The target is a DUF2786 domain-containing protein from Sphingobium, possibly a single domain of it: MTRQELLAKIRKCLAMSKSANEHEAAAALATVRRLMEQYGVDQADVDLIDAGEYRAKGSCAWTPTRWETLLAVTVARAIPTTAISCGDTGWAFVGLTPNPEIASYAFGTLYRQLKRARTAYMATNLKRVKSPRRKTARADAFCEGWVVAVRVKIEALCPEAEMPEVVRAYIARNFRAVALLPRETAASGAAAENDRDHGWSAGRKVDLNQAVTSTRQELLA

The starting design is a 67-residue minibinder: MKILKEYEVDEAFELQKEASKKAKLKKRTKFGEWYEYTSDNGFYFQIFKDKDGNLYPPALIPFKRKK

In silico complex, binder last:
């Protein structure tokens, strides 16, 4: 039994322990205690039972690009979670279950869509750009526009939510923040305004309902 | 990359709030503005502000899983 499966079972038993049927409630609490003892689950883990995390890769950079970071935060707003950059291990989406798994999958889906659009843009609109550095900077500007357009649509549809205290406590229990050596500011070239316009135009066409529905179908299949 | 020092997560959250107040404009685009802030202890933040004034704070600073 995985830890996620174990905690899901404990969570279901804790819900049953609130039953108005005194015998059902007592049996549920006995089950929780037995599982905690059997698998070494402490009270702090149970206190945070409604919080969870799910991982998603991206670039796995310690300092992700502006567009990758904005994409992760945008997904975390649409499927309420907290997106945490974990360096070379990618992203963690932390929140009330089942949102972390949904958010992680939605990020992966949108990240792949954007990477494909970026590659296509490089192969077409940037075909004559010979400098790899310039081509990358302009492709990143395209991606910035794309993600901003998606973010604006999500702002219109999804109100900002406060981080639940159980989620904050989960992060504090399981993670440490890290400081890195000061990043050399790469000379990111002045990305063309046209690249951002093309990205924005492509991004505003993203169907957020289809992305969410496809994600749920993949998870439920 | 070299990790300089580890910090408690709540301290990083407080620095994130501070970053929203101290961040300096780095780039203007037609869709909004990018701001950046590096704290004295080395945390780096990027913040987007759209043309309507809404702030889009980035994901939390780099984290490492305990144990």

The site spans target helices bearing Arg66, Leu70, Val148, Ile171 and Arg196, along with strands around Ser85 and from Phe175 to Val178. All structures and binding effects described here are computed, and none has been measured. Each trial makes one mutation in the binder's parent sequence, meaning the best design so far.

How is the p.Tyr56Ile variant predicted to bind compared with the parent sequence? About equally well. On the binder's fourth strand, Tyr56 lies against target Leu70, Arg151 and Glu155. Isoleucine trades Glu155 for Val73, so one patch of packing may simply replace another. Tyrosine stays.

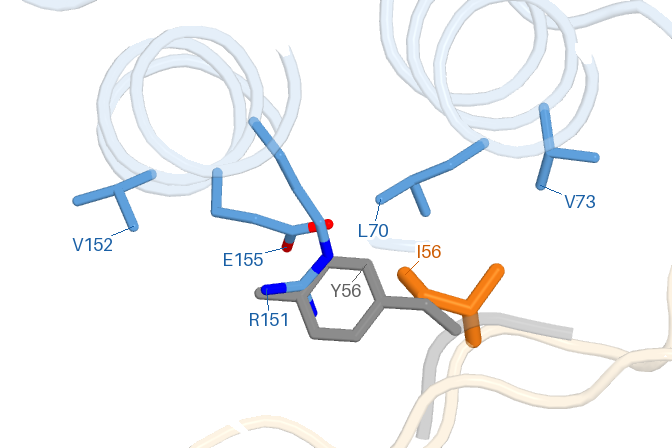
The p.Tyr56Ile site, with the old side chain in gray, the new one in orange, and target residues including Leu70, Val73 and Arg151 in blue. Only one of the repeated predictions is pictured each time, with dashes for its possible hydrogen bonds; the text counts only contacts that most of the models share.

Is predicted binding worse or better with p.Gln46Tyr? Neither. Glutamine and tyrosine both rest against target Arg66 from the binder's third strand. The larger ring finds no new partner, and glutamine is kept.

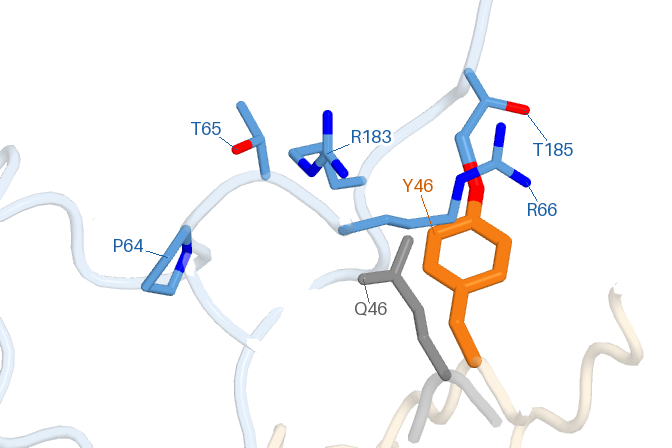
Close-up of p.Gln46Tyr with target Thr65, Arg66 and Arg183.

If the p.Lys27Gln variant were made, would it lose grip on the target? No, its grip is expected to tighten. Lys27, on the binder's first strand, holds a positive charge near target Arg66 and Arg196. Neutral glutamine instead hydrogen-bonds to Arg66 and the backbone of target Ala187. Relief from repulsion and the new bonds probably outweigh the loss of binder Glu36's salt bridge to Arg66. Gln27 joins the parent sequence.

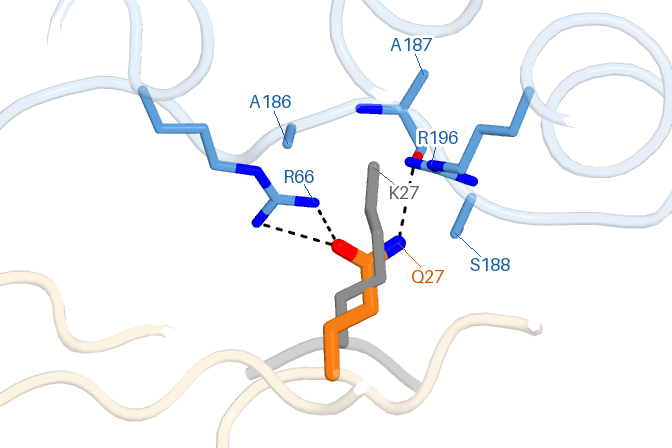
Close-up of p.Lys27Gln with target Arg66, Ala187 and Arg196.

How does p.Ile61Leu compare with the parent sequence in modelled binding? The two are about level. Ile61, on the binder's fifth strand, only grazes target Ser85, Ala177 and Val178. Leucine makes similarly faint contact, with target Ile84 replacing Ala177, and is not adopted.

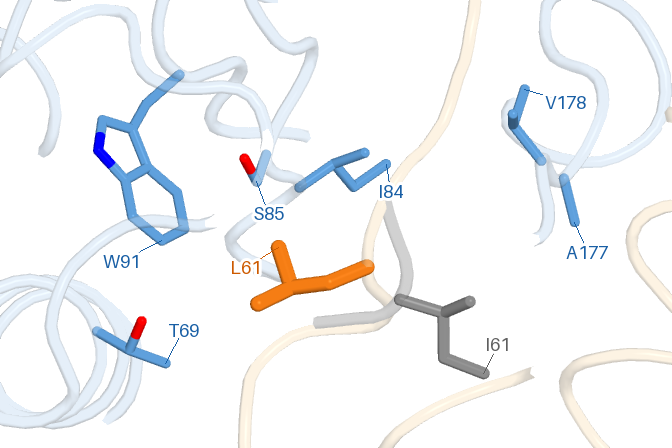
Close-up of p.Ile61Leu with target Ile84, Ser85, Ala177 and Val178.

Does p.Ala59Val weaken or strengthen predicted binding? It makes little difference. This binder loop alanine brushes target Val73 and Ala83. Valine also reaches target Thr69 and Trp91, but all these contacts are light, perhaps too light to matter. Alanine remains.

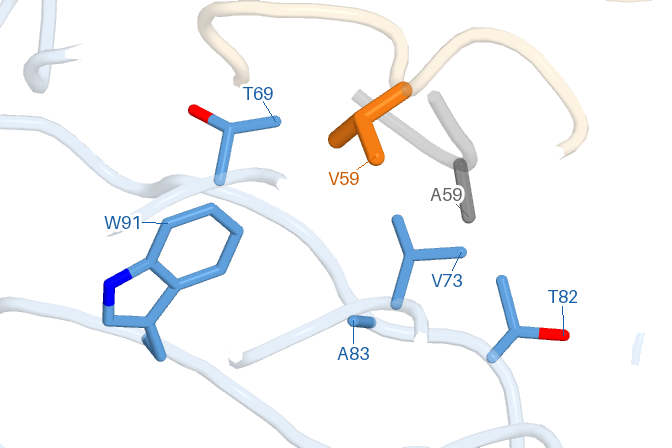
Close-up of p.Ala59Val with target Thr69, Val73, Ala83 and Trp91.

Would p.Leu55Gly loosen the binder's hold? No, the predicted hold is much the same. Leu55, on the fourth strand, just skims target Arg77, and glycine makes no lasting contact. There seems to be little to lose here, and the parent sequence stands.

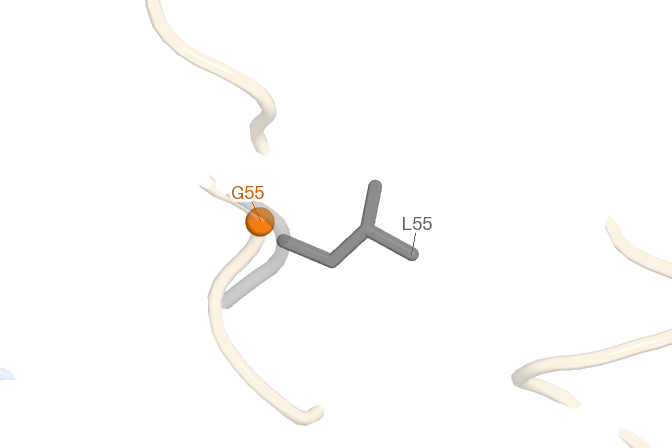
Close-up of p.Leu55Gly, with no target residue near enough to be drawn.

How well is the p.Phe31Gln variant expected to bind? About as well as the parent sequence. From a binder loop, Phe31 presses on target Val148, Arg196, Asp197 and Trp200. Glutamine keeps Arg196 and Trp200 and hydrogen-bonds to the Arg196 backbone, which may offset the lost packing. Phenylalanine is retained.

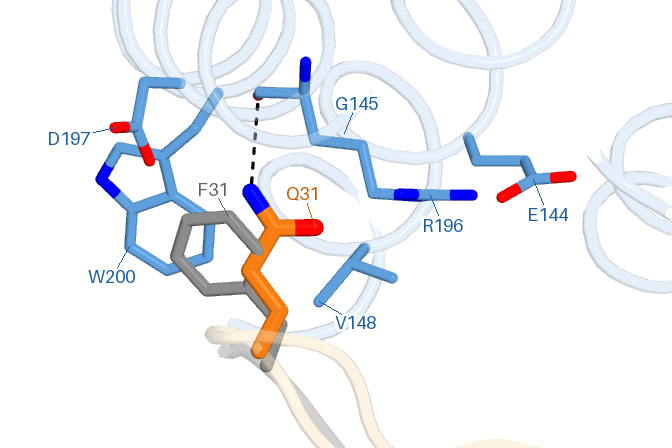
Close-up of p.Phe31Gln with target Val148, Arg196, Asp197 and Trp200.

Is computed binding worse or better with p.Lys30Arg? It is essentially unchanged. In the same loop, either residue forms a salt bridge with target Asp197 and a hydrogen bond from its backbone to target Glu193. Both positive side chains appear to suit this acidic patch, and lysine stays.

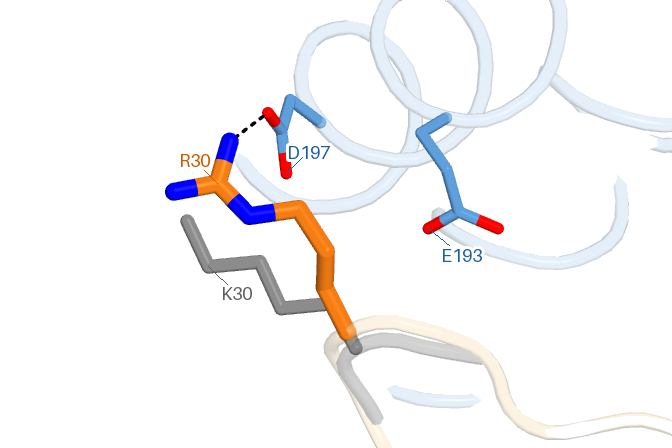
Close-up of p.Lys30Arg with target Glu193 and Asp197.

If p.Leu60Phe were introduced, would the binder's grip slip? The prediction is that it would hold about steady. Loop residue Leu60 nestles against target Thr69, Ser85 and Trp91, whereas phenylalanine only glances off Thr69 and Ser85. The contacts do not explain why this costs nothing evident. Leucine is kept.

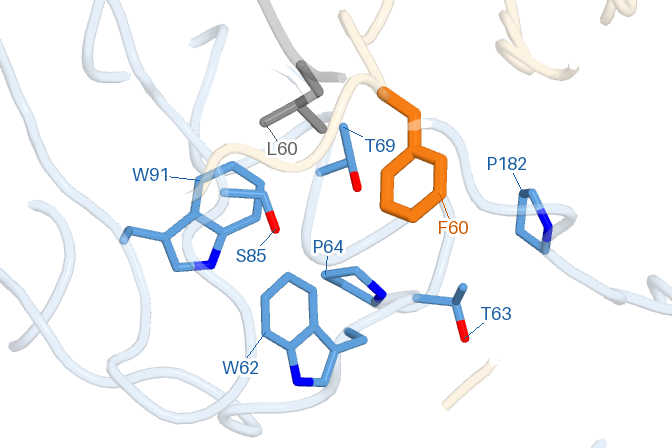
Close-up of p.Leu60Phe with target Thr69, Ser85 and Trp91.

How does the p.Lys2Tyr variant's predicted binding compare? It roughly matches that of the parent sequence. Near the binder's N-terminus, lysine and tyrosine alike make marginal contact with target Ala179, Leu180 and Leu181. That may be why the chemistry matters little, and the mutation is left out.

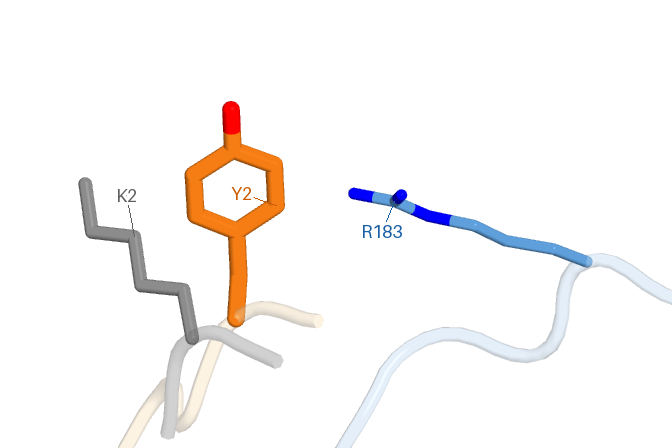
Close-up of p.Lys2Tyr with target Arg183.

Does p.Glu8Gln help or hurt modelled binding? Neither, to any clear degree. Glu8, just before the binder's helix, forms a salt bridge with target Arg176, while glutamine merely leans on it. Binder Glu6 also loses its bridge to Arg176, so these charge pairs appear dispensable. Glu8 is nevertheless retained.

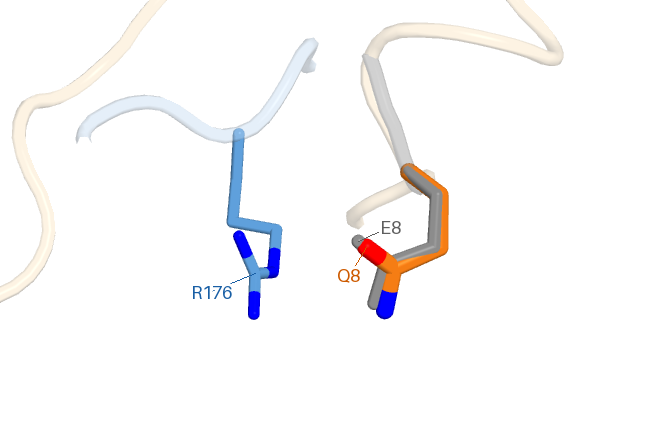
Close-up of p.Glu8Gln with target Arg176.

Would the p.Thr29Leu variant lose its hold on the target? No, its computed hold stays about the same. Threonine and leucine both lie against target Arg196 from the binder's first strand. The extra bulk gains no partner, and neighboring binder Lys30 and Phe31 stop packing against target Asp197. Threonine remains.

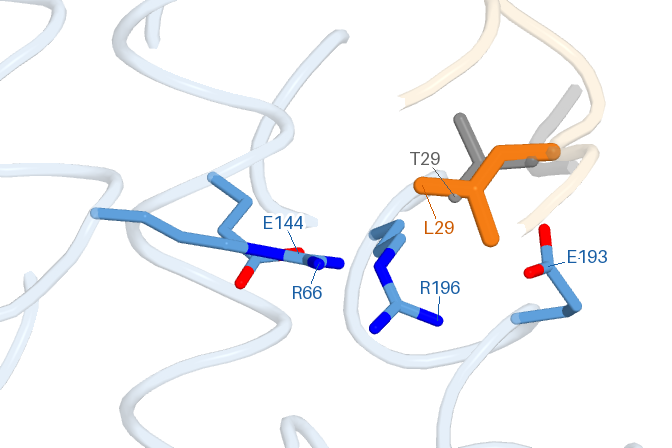
Close-up of p.Thr29Leu with target Glu144, Glu193 and Arg196.

How is the p.Phe63Val variant predicted to bind relative to the parent sequence? More tightly. On the fifth strand, Phe63 contacts target Ile84, Ile171, Phe175 and Ala177. Valine exchanges Ile171 and Ala177 for target Cys86 and Arg176, keeping the backbone pairing with target Ser85. Binder Leu60 also gains a backbone hydrogen bond to target Ala83. A smaller side chain that favors strands may let the chains pair more snugly. Val63 is carried forward.

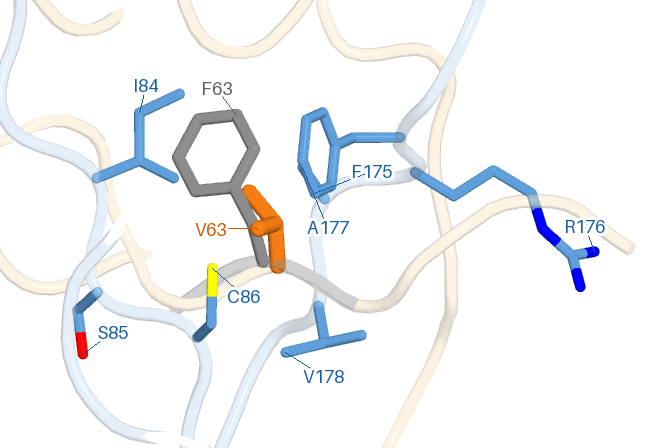
Close-up of p.Phe63Val with target Ile84, Ser85, Cys86, Phe175 and Arg176.

Is predicted binding worse or better with p.Thr29Glu? Worse. Glutamate preserves threonine's packing on target Arg196 and adds a salt bridge to it, but brings negative charge close to target Glu144. Binder Phe31 also loses contact with target Val148. Since uncharged leucine is tolerated here, repulsion is a likelier cause than size. Threonine stays.

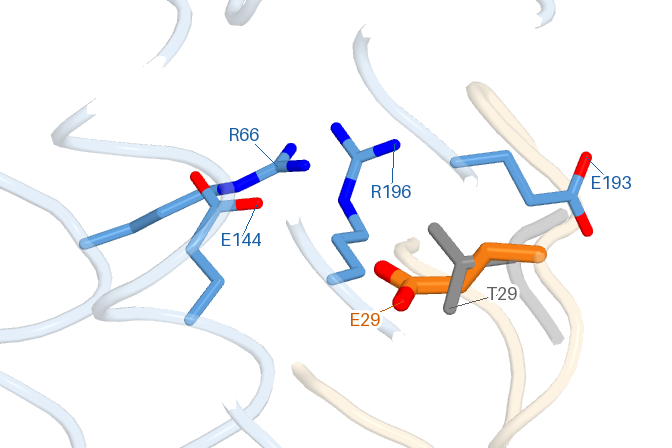
Close-up of p.Thr29Glu with target Glu144 and Arg196.

If the p.Pro62Met variant were made, would its grip weaken? No, it is predicted to grow firmer. On the fifth strand, Pro62 rests on target Trp62 and Leu180 and pairs with the backbone of target Val178. Methionine instead lies among target Ile84, Ile171, Phe175, Arg176 and Ala177 and pairs with target Ser85, much as binder residue 63 did before. Binder Ile61 takes over proline's contacts, so the strand appears to slide by one residue.

Unlike proline, methionine has a backbone NH to offer for strand pairing, and its flexible side chain may fill this largely hydrophobic pocket better than valine. Met62 enters the parent sequence.

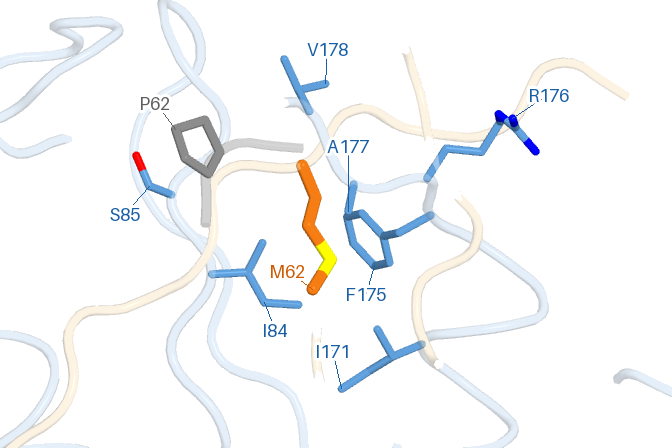
Close-up of p.Pro62Met with target Ile84, Ser85, Ile171, Phe175 and Ala177.

How does the p.Phe13Asp variant bind in the prediction? More weakly than the parent sequence. From the binder's helix, Phe13 covers target Met163 and Ile171. Short, charged aspartate reaches neither and only skims target Arg168, while binder Asp10 loses its salt bridge to that arginine. Uncovering the hydrophobic patch probably accounts for much of the drop. Phenylalanine is kept.

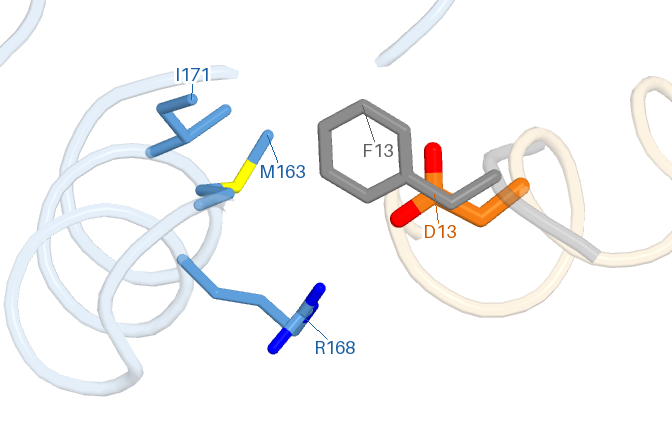
Close-up of p.Phe13Asp with target Met163, Arg168 and Ile171.

Does p.Ile61Asn lower or raise expected binding? It leaves it about where it was. In the shifted strand, Ile61 sits against target Trp62, Val178 and Leu180. Asparagine keeps the Leu180 contact and the backbone pairing with Val178, and hydrogen-bonds to target Ser85 and the Trp62 backbone. Polar bonds seem to make up for lost packing, and isoleucine remains.

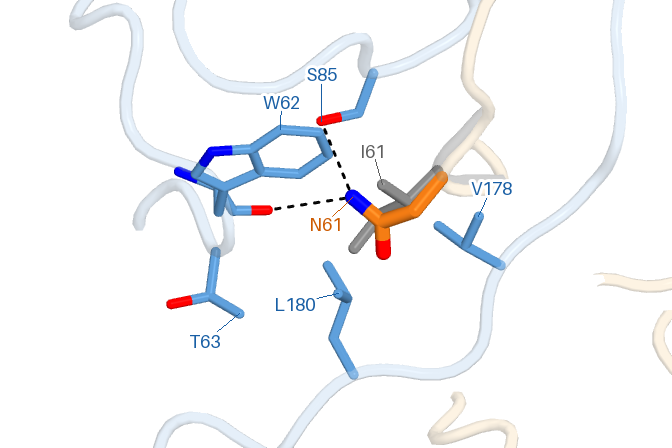
Close-up of p.Ile61Asn with target Trp62, Ser85, Val178 and Leu180.

Would p.Glu6Pro cost the binder any grip? No appreciable change is predicted. In the N-terminal loop, proline gives up glutamate's salt bridge to target Arg176 but keeps the packing and the hydrogen bond from its backbone. Again, a bridge to this arginine seems optional. The mutation is not kept.

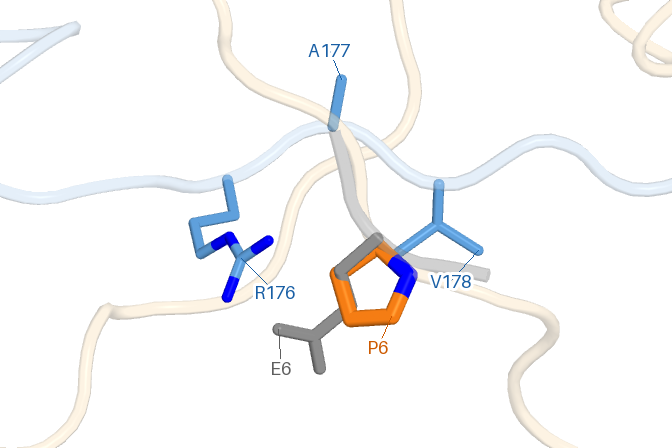
Close-up of p.Glu6Pro with target Arg176, Ala177 and Val178.

The best design overall is p.Lys27Gln/p.Pro62Met/p.Phe63Val, which has a confidently modelled interface and is predicted to bind far better than the starting design: MKILKEYEVDEAFELQKEASKKAKLKQRTKFGEWYEYTSDNGFYFQIFKDKDGNLYPPALIMVKRKK

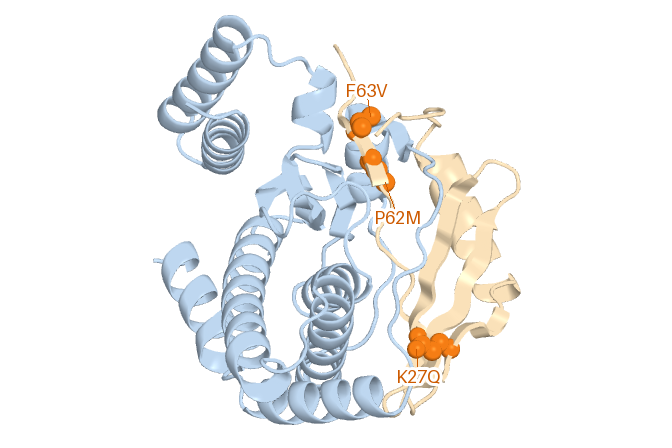
The final complex, with the target in pale blue, the binder in pale orange, and side chains that differ from the start as orange spheres.

What, then, does this target want from a binder? The predictions favor a strand at binder positions 60 to 63 whose backbone pairs with target Ser85, Arg176 and Val178. They favor methionine over proline at 62, reaching toward target Ile84, Ile171 and Phe175, with a compact valine at 63, though methionine was tried only with that valine present. They also favor a large hydrophobic side chain at binder position 13, covering target Met163 and Ile171, and a neutral hydrogen-bonding one at 27, beside target Arg66.

Lysine and arginine serve equally at binder position 30, while 31 and 61 accept either the hydrophobic or the amide side chains tried. Extra bulk at 2, 46, 59 or 60 brings no predicted gain. The things to avoid are positive charge at binder position 27, aspartate at 13, and negative charge at 29, where a salt bridge to target Arg196 comes with an unfavorable approach to target Glu144.